# Substitutions in a minibinder against an Acetobacteraceae response regulator

The target is a response regulator from Acetobacteraceae.

Target sequence: MANHGSNTGHRPLKVLVVEDELLIADYLGQVIEDAGHEVAGIAPTVAAALRILDGETVDLVSLDVKLPGGADGVDLAGMLRARGGPPFLFVTGSGDPAFRARCEATGPLAILQKPVSPSALTAVLASAARGAERQEESGPSGSPPRDACG

Starting binder: NNFTPGEEREIKAVIRRLVIRALSEMFPEVPASVVEEAVDRHINVLFMDLGDFVGRGGPTEEEIFRYIRGYAEKYRETFRAILEQEEARQARQ

The two are predicted to dock like this:
Amino acid sequence: MANHGSNTGHRPLKVLVVEDELLIADYLGQVIEDAGHEVAGIAPTVAAALRILDGETVDLVSLDVKLPGGADGVDLAGMLRARGGPPFLFVTGSGDPAFRARCEATGPLAILQKPVSPSALTAVLASAARGAERQEESGPSGSPPRDACG
Amino acid sequence: NNFTPGEEREIKAVIRRLVIRALSEMFPEVPASVVEEAVDRHINVLFMDLGDFVGRGGPTEEEIFRYIRGYAEKYRETFRAILEQEEARQARQ
Repeated sequence: MANHGSNTGHRPLKVLVVEDELLIADYLGQVIEDAGHEVAGIAPTVAAALRILDGETVDLVSLDVKLPGGADGVDLAGMLRARGGPPFLFVTGSGDPAFRARCEATGPLAILQKPVSPSALTAVLASAARGAERQEESGPSGSPPRDACG
Repeated sequence: NNFTPGEEREIKAVIRRLVIRALSEMFPEVPASVVEEAVDRHINVLFMDLGDFVGRGGPTEEEIFRYIRGYAEKYRETFRAILEQEEARQARQ
């Protein structure tokens, strides 16, 4: 049976939510799912996030800037960049310009204020989905012509 | 938390009733159906946050409600967003 549904034309992203407050994480997860994407996991710490990234396919990371422990969300963003990890966005309760400048320096797709607007997050997810489609179309080696593989 | 499945159901029922009451008082303009569905959608995480206090025995229902009201106030803006999202969901149906 062919699917003529409204979701044709894009693939669900697998989104990791890095957030230590469970109600906020659950809210973000609901927005992600309402937008047609999947929650890859919820990580309350940088260490938990790295474990999920090592064991799961993750297309996008939503980073709370303030996390328990010594490392914050900006530190995790730096680690993602260093290891060639997925793109990311920040979720923050802080309006401090110096804090925002630290976030911007890591090259995020977006920096969103808490409580996160569903429309703002949905737009970032759509942008990330377009980026993921471009990478899949390019492939790791491009599209070299082949006559016949014997 | 070492709750049996029956204890968990009973604790969730208390949490459900008292969070609905707290949110209805805090957001009186929000329809009852929206508050109820929003609480039901998030009940498992509410149980994880509130279940130990509610289930420990000792507190009166009034003491439990004060605790839950404090929780709801701490997350007032998050609950506003949750209720707005649920209201939008119900309007799309």

Every structure and every effect on binding here is a model's prediction, not a measurement.

## 1. What do His42Phe and Val45Tyr do?

On the binder's second helix, His42 hydrogen-bonds to the target's Asp26, while Val45 rests against its Leu22, Leu23 and Asp26. The model finds this variant far less likely to bind than the starting design, which remains the incumbent, or best so far. No reliable pose emerges. Phenylalanine cannot keep the hydrogen bond and tyrosine may be too bulky, so either could be responsible.

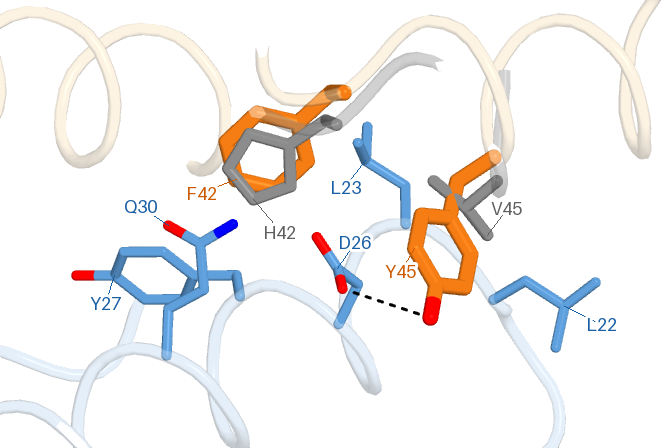
His42Phe and Val45Tyr near target Leu22, Leu23 and Asp26, with old side chains gray, new ones orange and target residues blue. Only one of the repeated predictions is pictured each time, with dashes for its possible hydrogen bonds; the description keeps to bonds found in a majority of the models.

## 2. How do Tyr75Phe and Thr78Tyr fare?

Both positions lie on the binder's third helix against the target's Leu23 and Ile24, and Tyr75 also hydrogen-bonds to its Glu21. Binding becomes much less likely, by the model, which cannot place the variant with confidence. The missing hydroxyl at 75 or crowding at 78 may explain it.

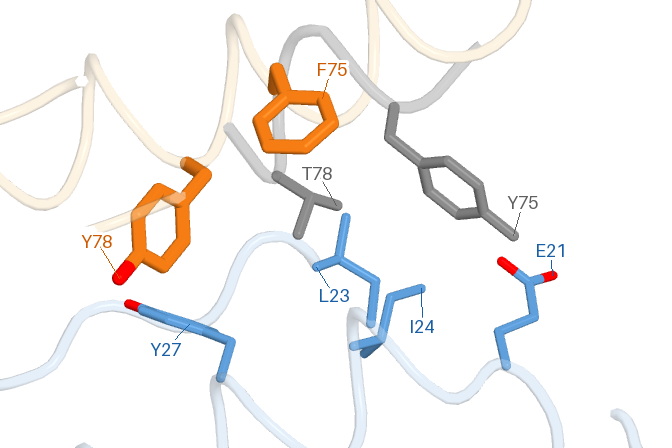
Tyr75Phe and Thr78Tyr, laid onto the incumbent's pose, near target Glu21, Leu23 and Ile24.

## 3. What follows from Glu10Arg, Pro31Ala and Val45Ala?

The binder's Glu10, in the first helix, and Pro31, in a loop, make no lasting target contact, whereas Val45 touches the target's Leu22, Leu23 and Asp26. The model rates this variant more likely to bind, and it becomes the incumbent, with all three substitutions carried forward.

Ala45 keeps Leu22 and Asp26, the binder's His42 gains contact with the target's Gln30, and the other two positions stay off the interface. A smaller side chain may let the helix settle better, but no substitution can be credited alone.

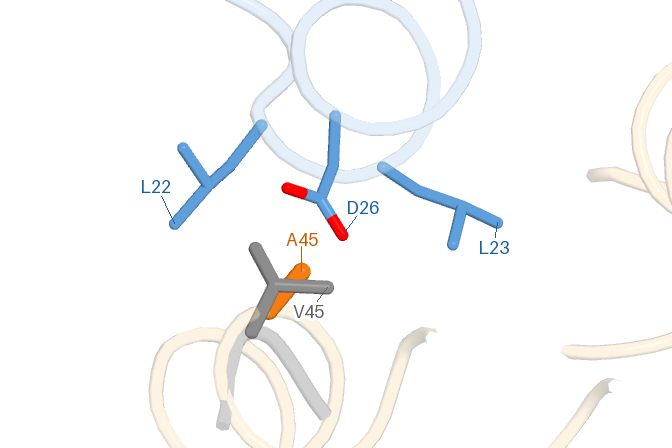
Val45Ala beside target Leu22, Leu23 and Asp26.

## 4. What about His42Lys with Ala45Phe?

The binder's His42 hydrogen-bonds to the target's Asp26 and touches its Tyr27 and Gln30, while Ala45 meets its Leu22 and Asp26. This pair is far less likely to bind than the incumbent, by the model, and has no dependable pose. A ring at 45 again looks hard to accommodate, though His42 is again replaced alongside it.

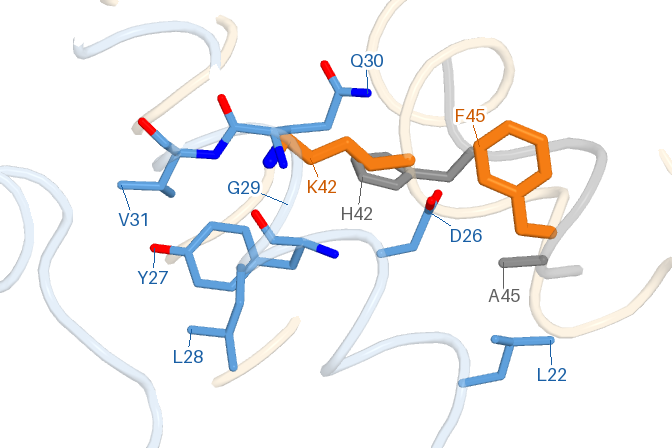
His42Lys and Ala45Phe, laid onto the incumbent's pose, near target Leu22, Asp26, Tyr27 and Gln30.

## 5. What does Gln85Phe change?

Gln85, on the binder's third helix, hydrogen-bonds to the target's Asp34. With phenylalanine there, the model judges binding more likely, and the variant takes over as incumbent.

The ring lies across the target's Tyr27, Gln30, Val31, Asp34 and Pro118, and the binder's Arg92 gains a salt bridge to Asp34. Covering this largely nonpolar patch probably outweighs an exposed hydrogen bond, for which water competes.

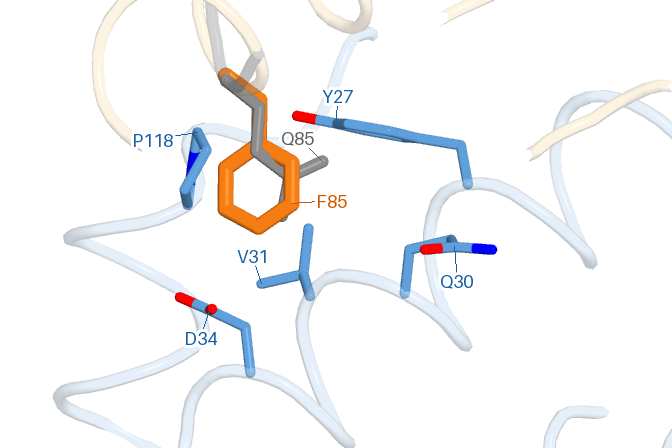
Gln85Phe among target Tyr27, Gln30, Val31, Asp34 and Pro118.

## 6. What happens with Ile82Tyr and Arg92Tyr?

Along the binder's third helix, Ile82 nestles against the target's Leu23 and Tyr27, and Arg92 pairs with its Asp34. The predicted likelihood of binding falls sharply, and no convincing pose is found. Tyrosine may overfill the space at 82, although the variant also gives up a charge at 92.

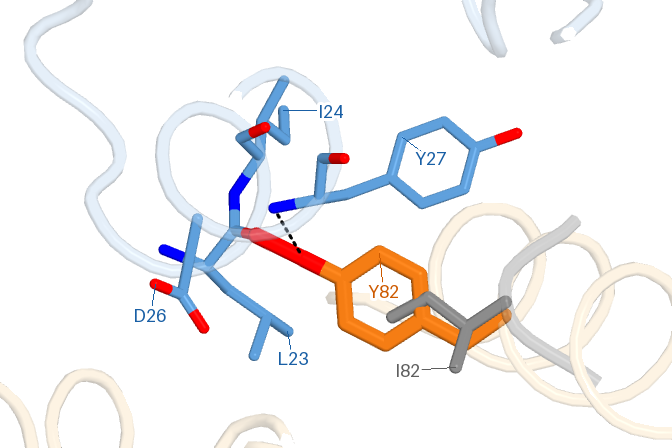
Ile82Tyr near target Leu23, Ile24, Asp26 and Tyr27.

## 7. What is the effect of Tyr71Leu?

Tyr71, on the binder's third helix, leans on the target's Leu23. This single substitution leaves the design much less likely to bind, by the model. Leu71 makes no stable target contact, suggesting that a nonpolar side chain is not enough without the ring's reach or shape.

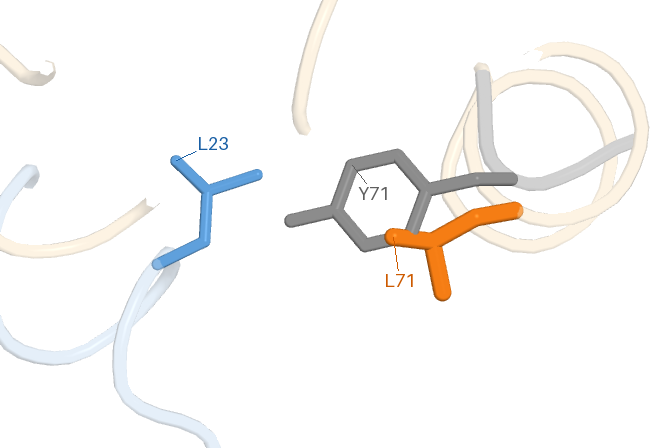
Tyr71Leu near target Leu23.

## 8. How do Ala81Asn and Arg89Ser play out?

On the binder's third helix, Ala81 touches the target's Tyr27 and Pro115, and Arg89 forms a salt bridge with its Asp34. The model considers the variant far less likely to bind.

Asn81 keeps those contacts and hydrogen-bonds to the backbone of the target's Val116, and the binder's His42 gains a hydrogen bond to target Gln30. Ser89 loses Asp34. The cost may lie in the lost salt bridge or in a polar group pressed against nonpolar neighbors.

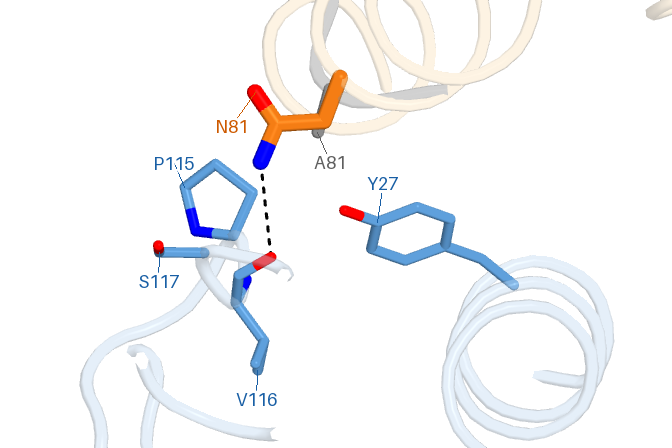
Ala81Asn beside target Tyr27, Pro115, Val116 and Ser117.

## 9. What comes of Asp40Ser and Gly58Glu?

Neither the binder's Asp40, in the second helix, nor its Gly58, in a loop, is in regular contact with the target. By the model, the variant is more likely to bind, so both substitutions enter the incumbent. The new residues also stay clear of the target, and contacts do not explain the gain.

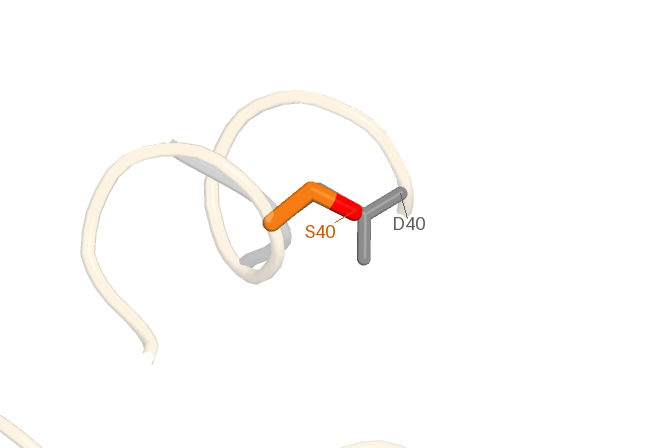
Asp40Ser, with no target residue close enough to draw.

## 10. What does Phe85Gln do?

The binder's Phe85 covers the target's Tyr27, Gln30, Val31, Asp34 and Pro118. Restoring glutamine makes binding far less likely in the model's view.

Gln85 hydrogen-bonds to Asp34 and touches Pro118 but leaves the rest. The binder's Arg92 loses its salt bridge, and its His42 and Tyr75 lose some packing, so the ring seems to steady the wider interface.

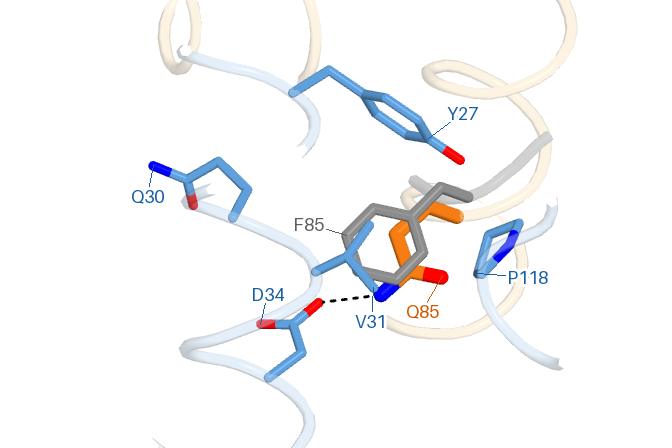
Phe85Gln among target Tyr27, Gln30, Val31, Asp34 and Pro118.

## 11. How do Ile82Leu and Arg89His compare with the incumbent?

The binder's Ile82 sits against the target's Leu23 and Tyr27, while Arg89 now only grazes its Asp34. The variant is much less likely to bind, according to the model.

Both new residues keep the same partners, but contacts shift elsewhere. The binder's Tyr75 loses its hydrogen bond to target Glu21, and His42 trades Leu23 and Tyr27 for a hydrogen bond to Gln30, while Thr78 picks up target Ile24. Leucine's different branching may nudge the helices, though His89 cannot be ruled out.

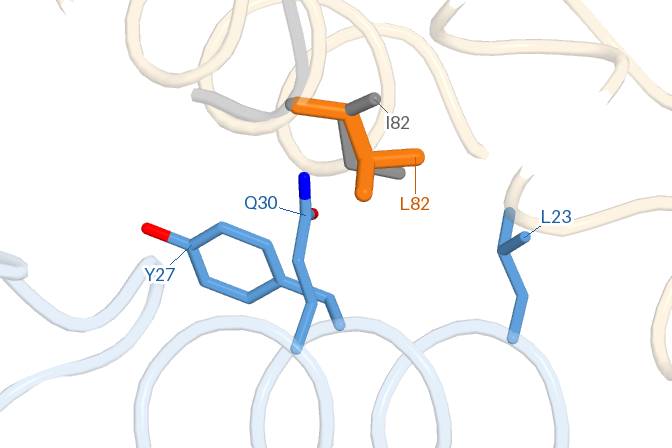
Ile82Leu near target Leu23, Tyr27 and Gln30.

## 12. What about His42Arg, Thr60Ile and Phe85Leu together?

The binder's His42 hydrogen-bonds to the target's Asp26 and touches its Leu23 and Tyr27. Thr60 lies in a loop off the interface, and Phe85 covers the patch around target Val31. Together the substitutions make binding far less likely, by the model.

Arg42 forms a salt bridge with Asp26 but lacks histidine's packing, and Ile60 remains out of contact. Leu85 misses Val31 and Asp34, and Arg92's salt bridge disappears. Lost packing at either interface position could be the cause.

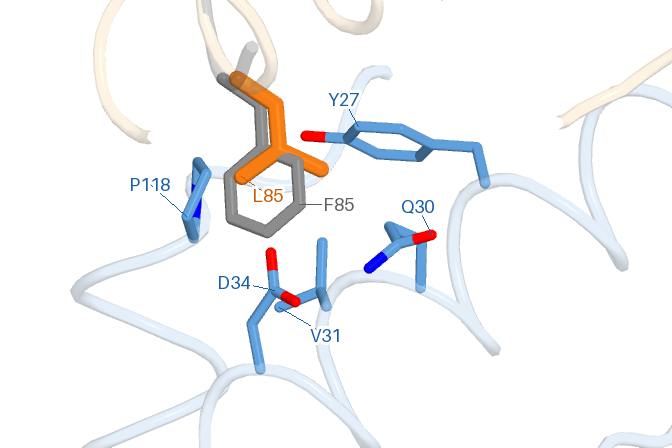
Phe85Leu among target Tyr27, Gln30, Val31, Asp34 and Pro118.

## 13. What results from Ser40Asp with Phe85Gln?

The binder's Ser40 has no steady target partner, while Phe85 spans the target's Tyr27, Val31 and their neighbors. The model puts this variant far below the incumbent in likelihood of binding.

Asp40 makes no lasting contact, Gln85 offers only a hydrogen bond to Asp34, and Arg92's salt bridge is lost. Phe85Gln alone causes a similar drop, so it probably accounts for this one.

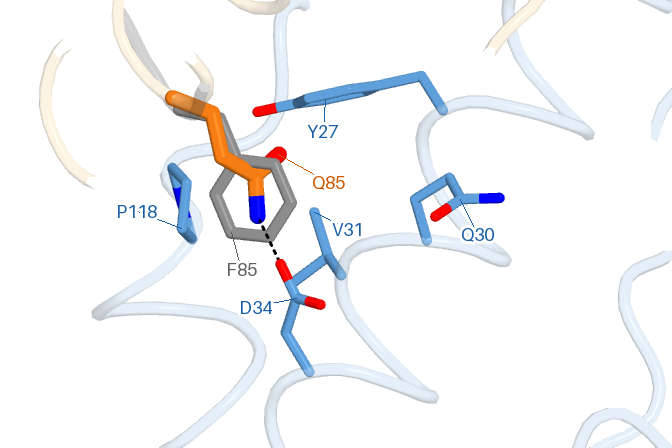
Phe85Gln near target Tyr27, Val31, Asp34 and Pro118.

## 14. What does Ala81Tyr bring?

The binder's Ala81 meets the target's Tyr27 and Pro115. With tyrosine in its place, the design is less likely to bind, by the model. The ring keeps both contacts and adds the target's Val116, Ser117 and Pro118. Touching more need not mean fitting better, and its bulk may hold the helix in a less favorable position.

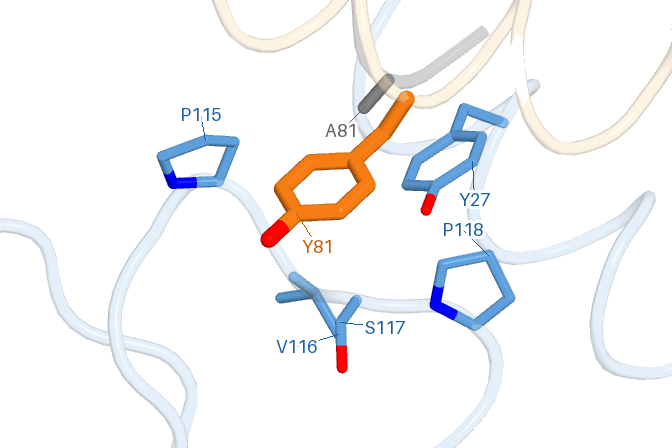
Ala81Tyr beside target Tyr27, Pro115, Val116, Ser117 and Pro118.

## 15. How does Phe85Ile fare?

The binder's Phe85 stretches from the target's Tyr27 and Pro118 across its Gln30, Val31 and Asp34. Isoleucine greatly lowers the modelled likelihood of binding.

Ile85 retains only Tyr27 and Pro118, while the binder's His42 loses packing and Arg92 its salt bridge. The patch appears to need a broad ring, beyond mere hydrophobicity.

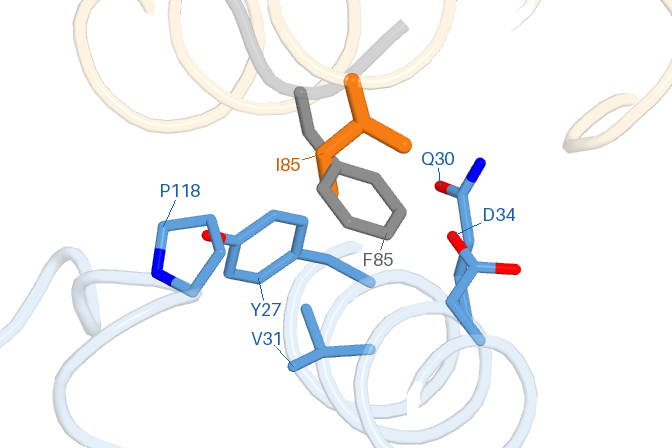
Phe85Ile among target Tyr27, Gln30, Val31, Asp34 and Pro118.

## 16. What is the effect of Arg92Leu?

Arg92, near the binder's C-terminus, forms a salt bridge with the target's Asp34. The model finds the variant about as likely to bind as the incumbent, which is retained.

Leu92 has no steady target contact, and the binder's Thr78 gains target Ile24. The salt bridge seems dispensable, pointing to Ile82Tyr as the likelier problem in variant 6.

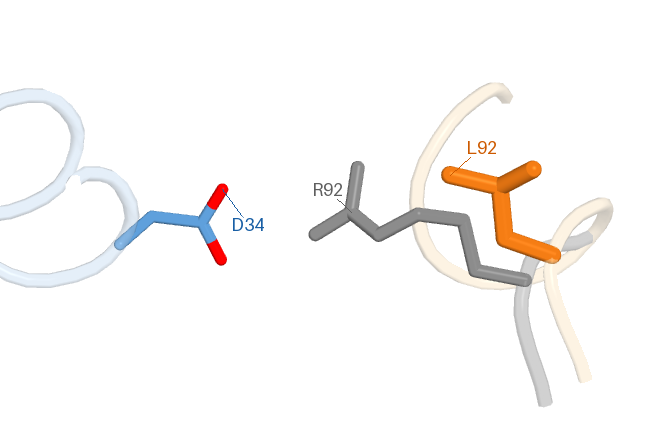
Arg92Leu near target Asp34.

## 17. What does Ser40Asp do alone?

The binder's Ser40 sits on the second helix, away from the target. The predicted likelihood of binding is essentially unchanged, and the incumbent keeps serine. Asp40 makes no lasting contact either. This suggests that the gain in variant 9 owes more to Gly58Glu, for reasons the contacts do not reveal.

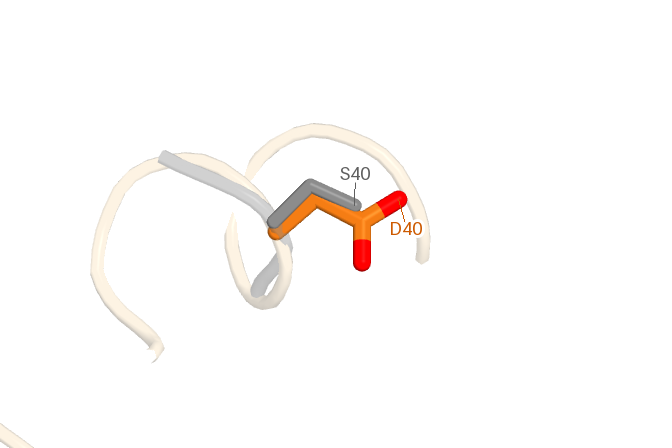
Ser40Asp, with no target residue within drawing range.

## 18. What happens with Ala81Val?

The binder's Ala81 rests on the target's Tyr27 and Pro115. Valine leaves binding about equally likely, by the model, so alanine stays. Val81 touches the same residues, suggesting room for a little more nonpolar bulk, though no reward for it.

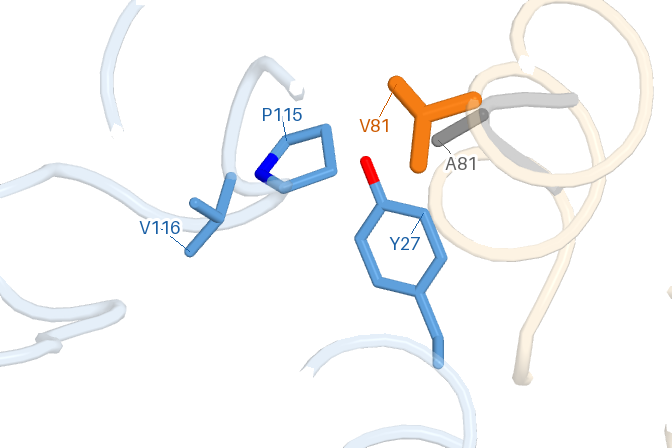
Ala81Val beside target Tyr27, Pro115 and Val116.

## Which design leads, and what does the target want?

The best design is variant 9, carrying Glu10Arg, Pro31Ala, Asp40Ser, Val45Ala, Gly58Glu and Gln85Phe. The model places it confidently and rates it far more likely to bind than the starting design.

Final binder: NNFTPGEERRIKAVIRRLVIRALSEMFPEVAASVVEEAVSRHINALFMDLGDFVGRGEPTEEEIFRYIRGYAEKYRETFRAILEFEEARQARQ

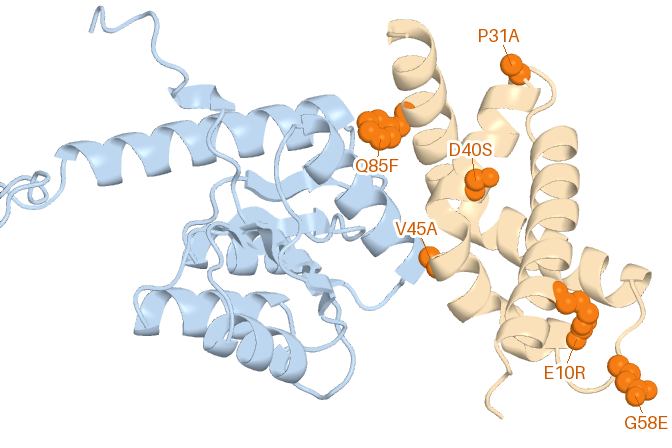
The final complex, with the target pale blue, the binder pale orange and side chains that differ from the start as orange spheres.

The predictions favor close nonpolar packing around the target's Leu22, Leu23 and Tyr27, supplied by the binder's Ala45, Met48, Tyr71, Thr78, Phe79 and Ile82. The clearest preferences are for phenylalanine at 85, covering the target's Tyr27, Val31 and Pro118, and for tyrosine over leucine at 71. Position 81 suits a small nonpolar residue such as alanine or valine.

They also favor keeping the binder's His42 and Tyr75, which combine packing with hydrogen bonds to the target's Asp26 and Glu21, though neither is tested alone. Arg92's salt bridge appears optional.

The predictions disfavor glutamine or an aliphatic side chain at 85 and tyrosine at 81. On the weaker evidence of combined substitutions, they also argue against aromatic rings at 45, 78 and 82, and against even the modest exchange of Ile82 for leucine.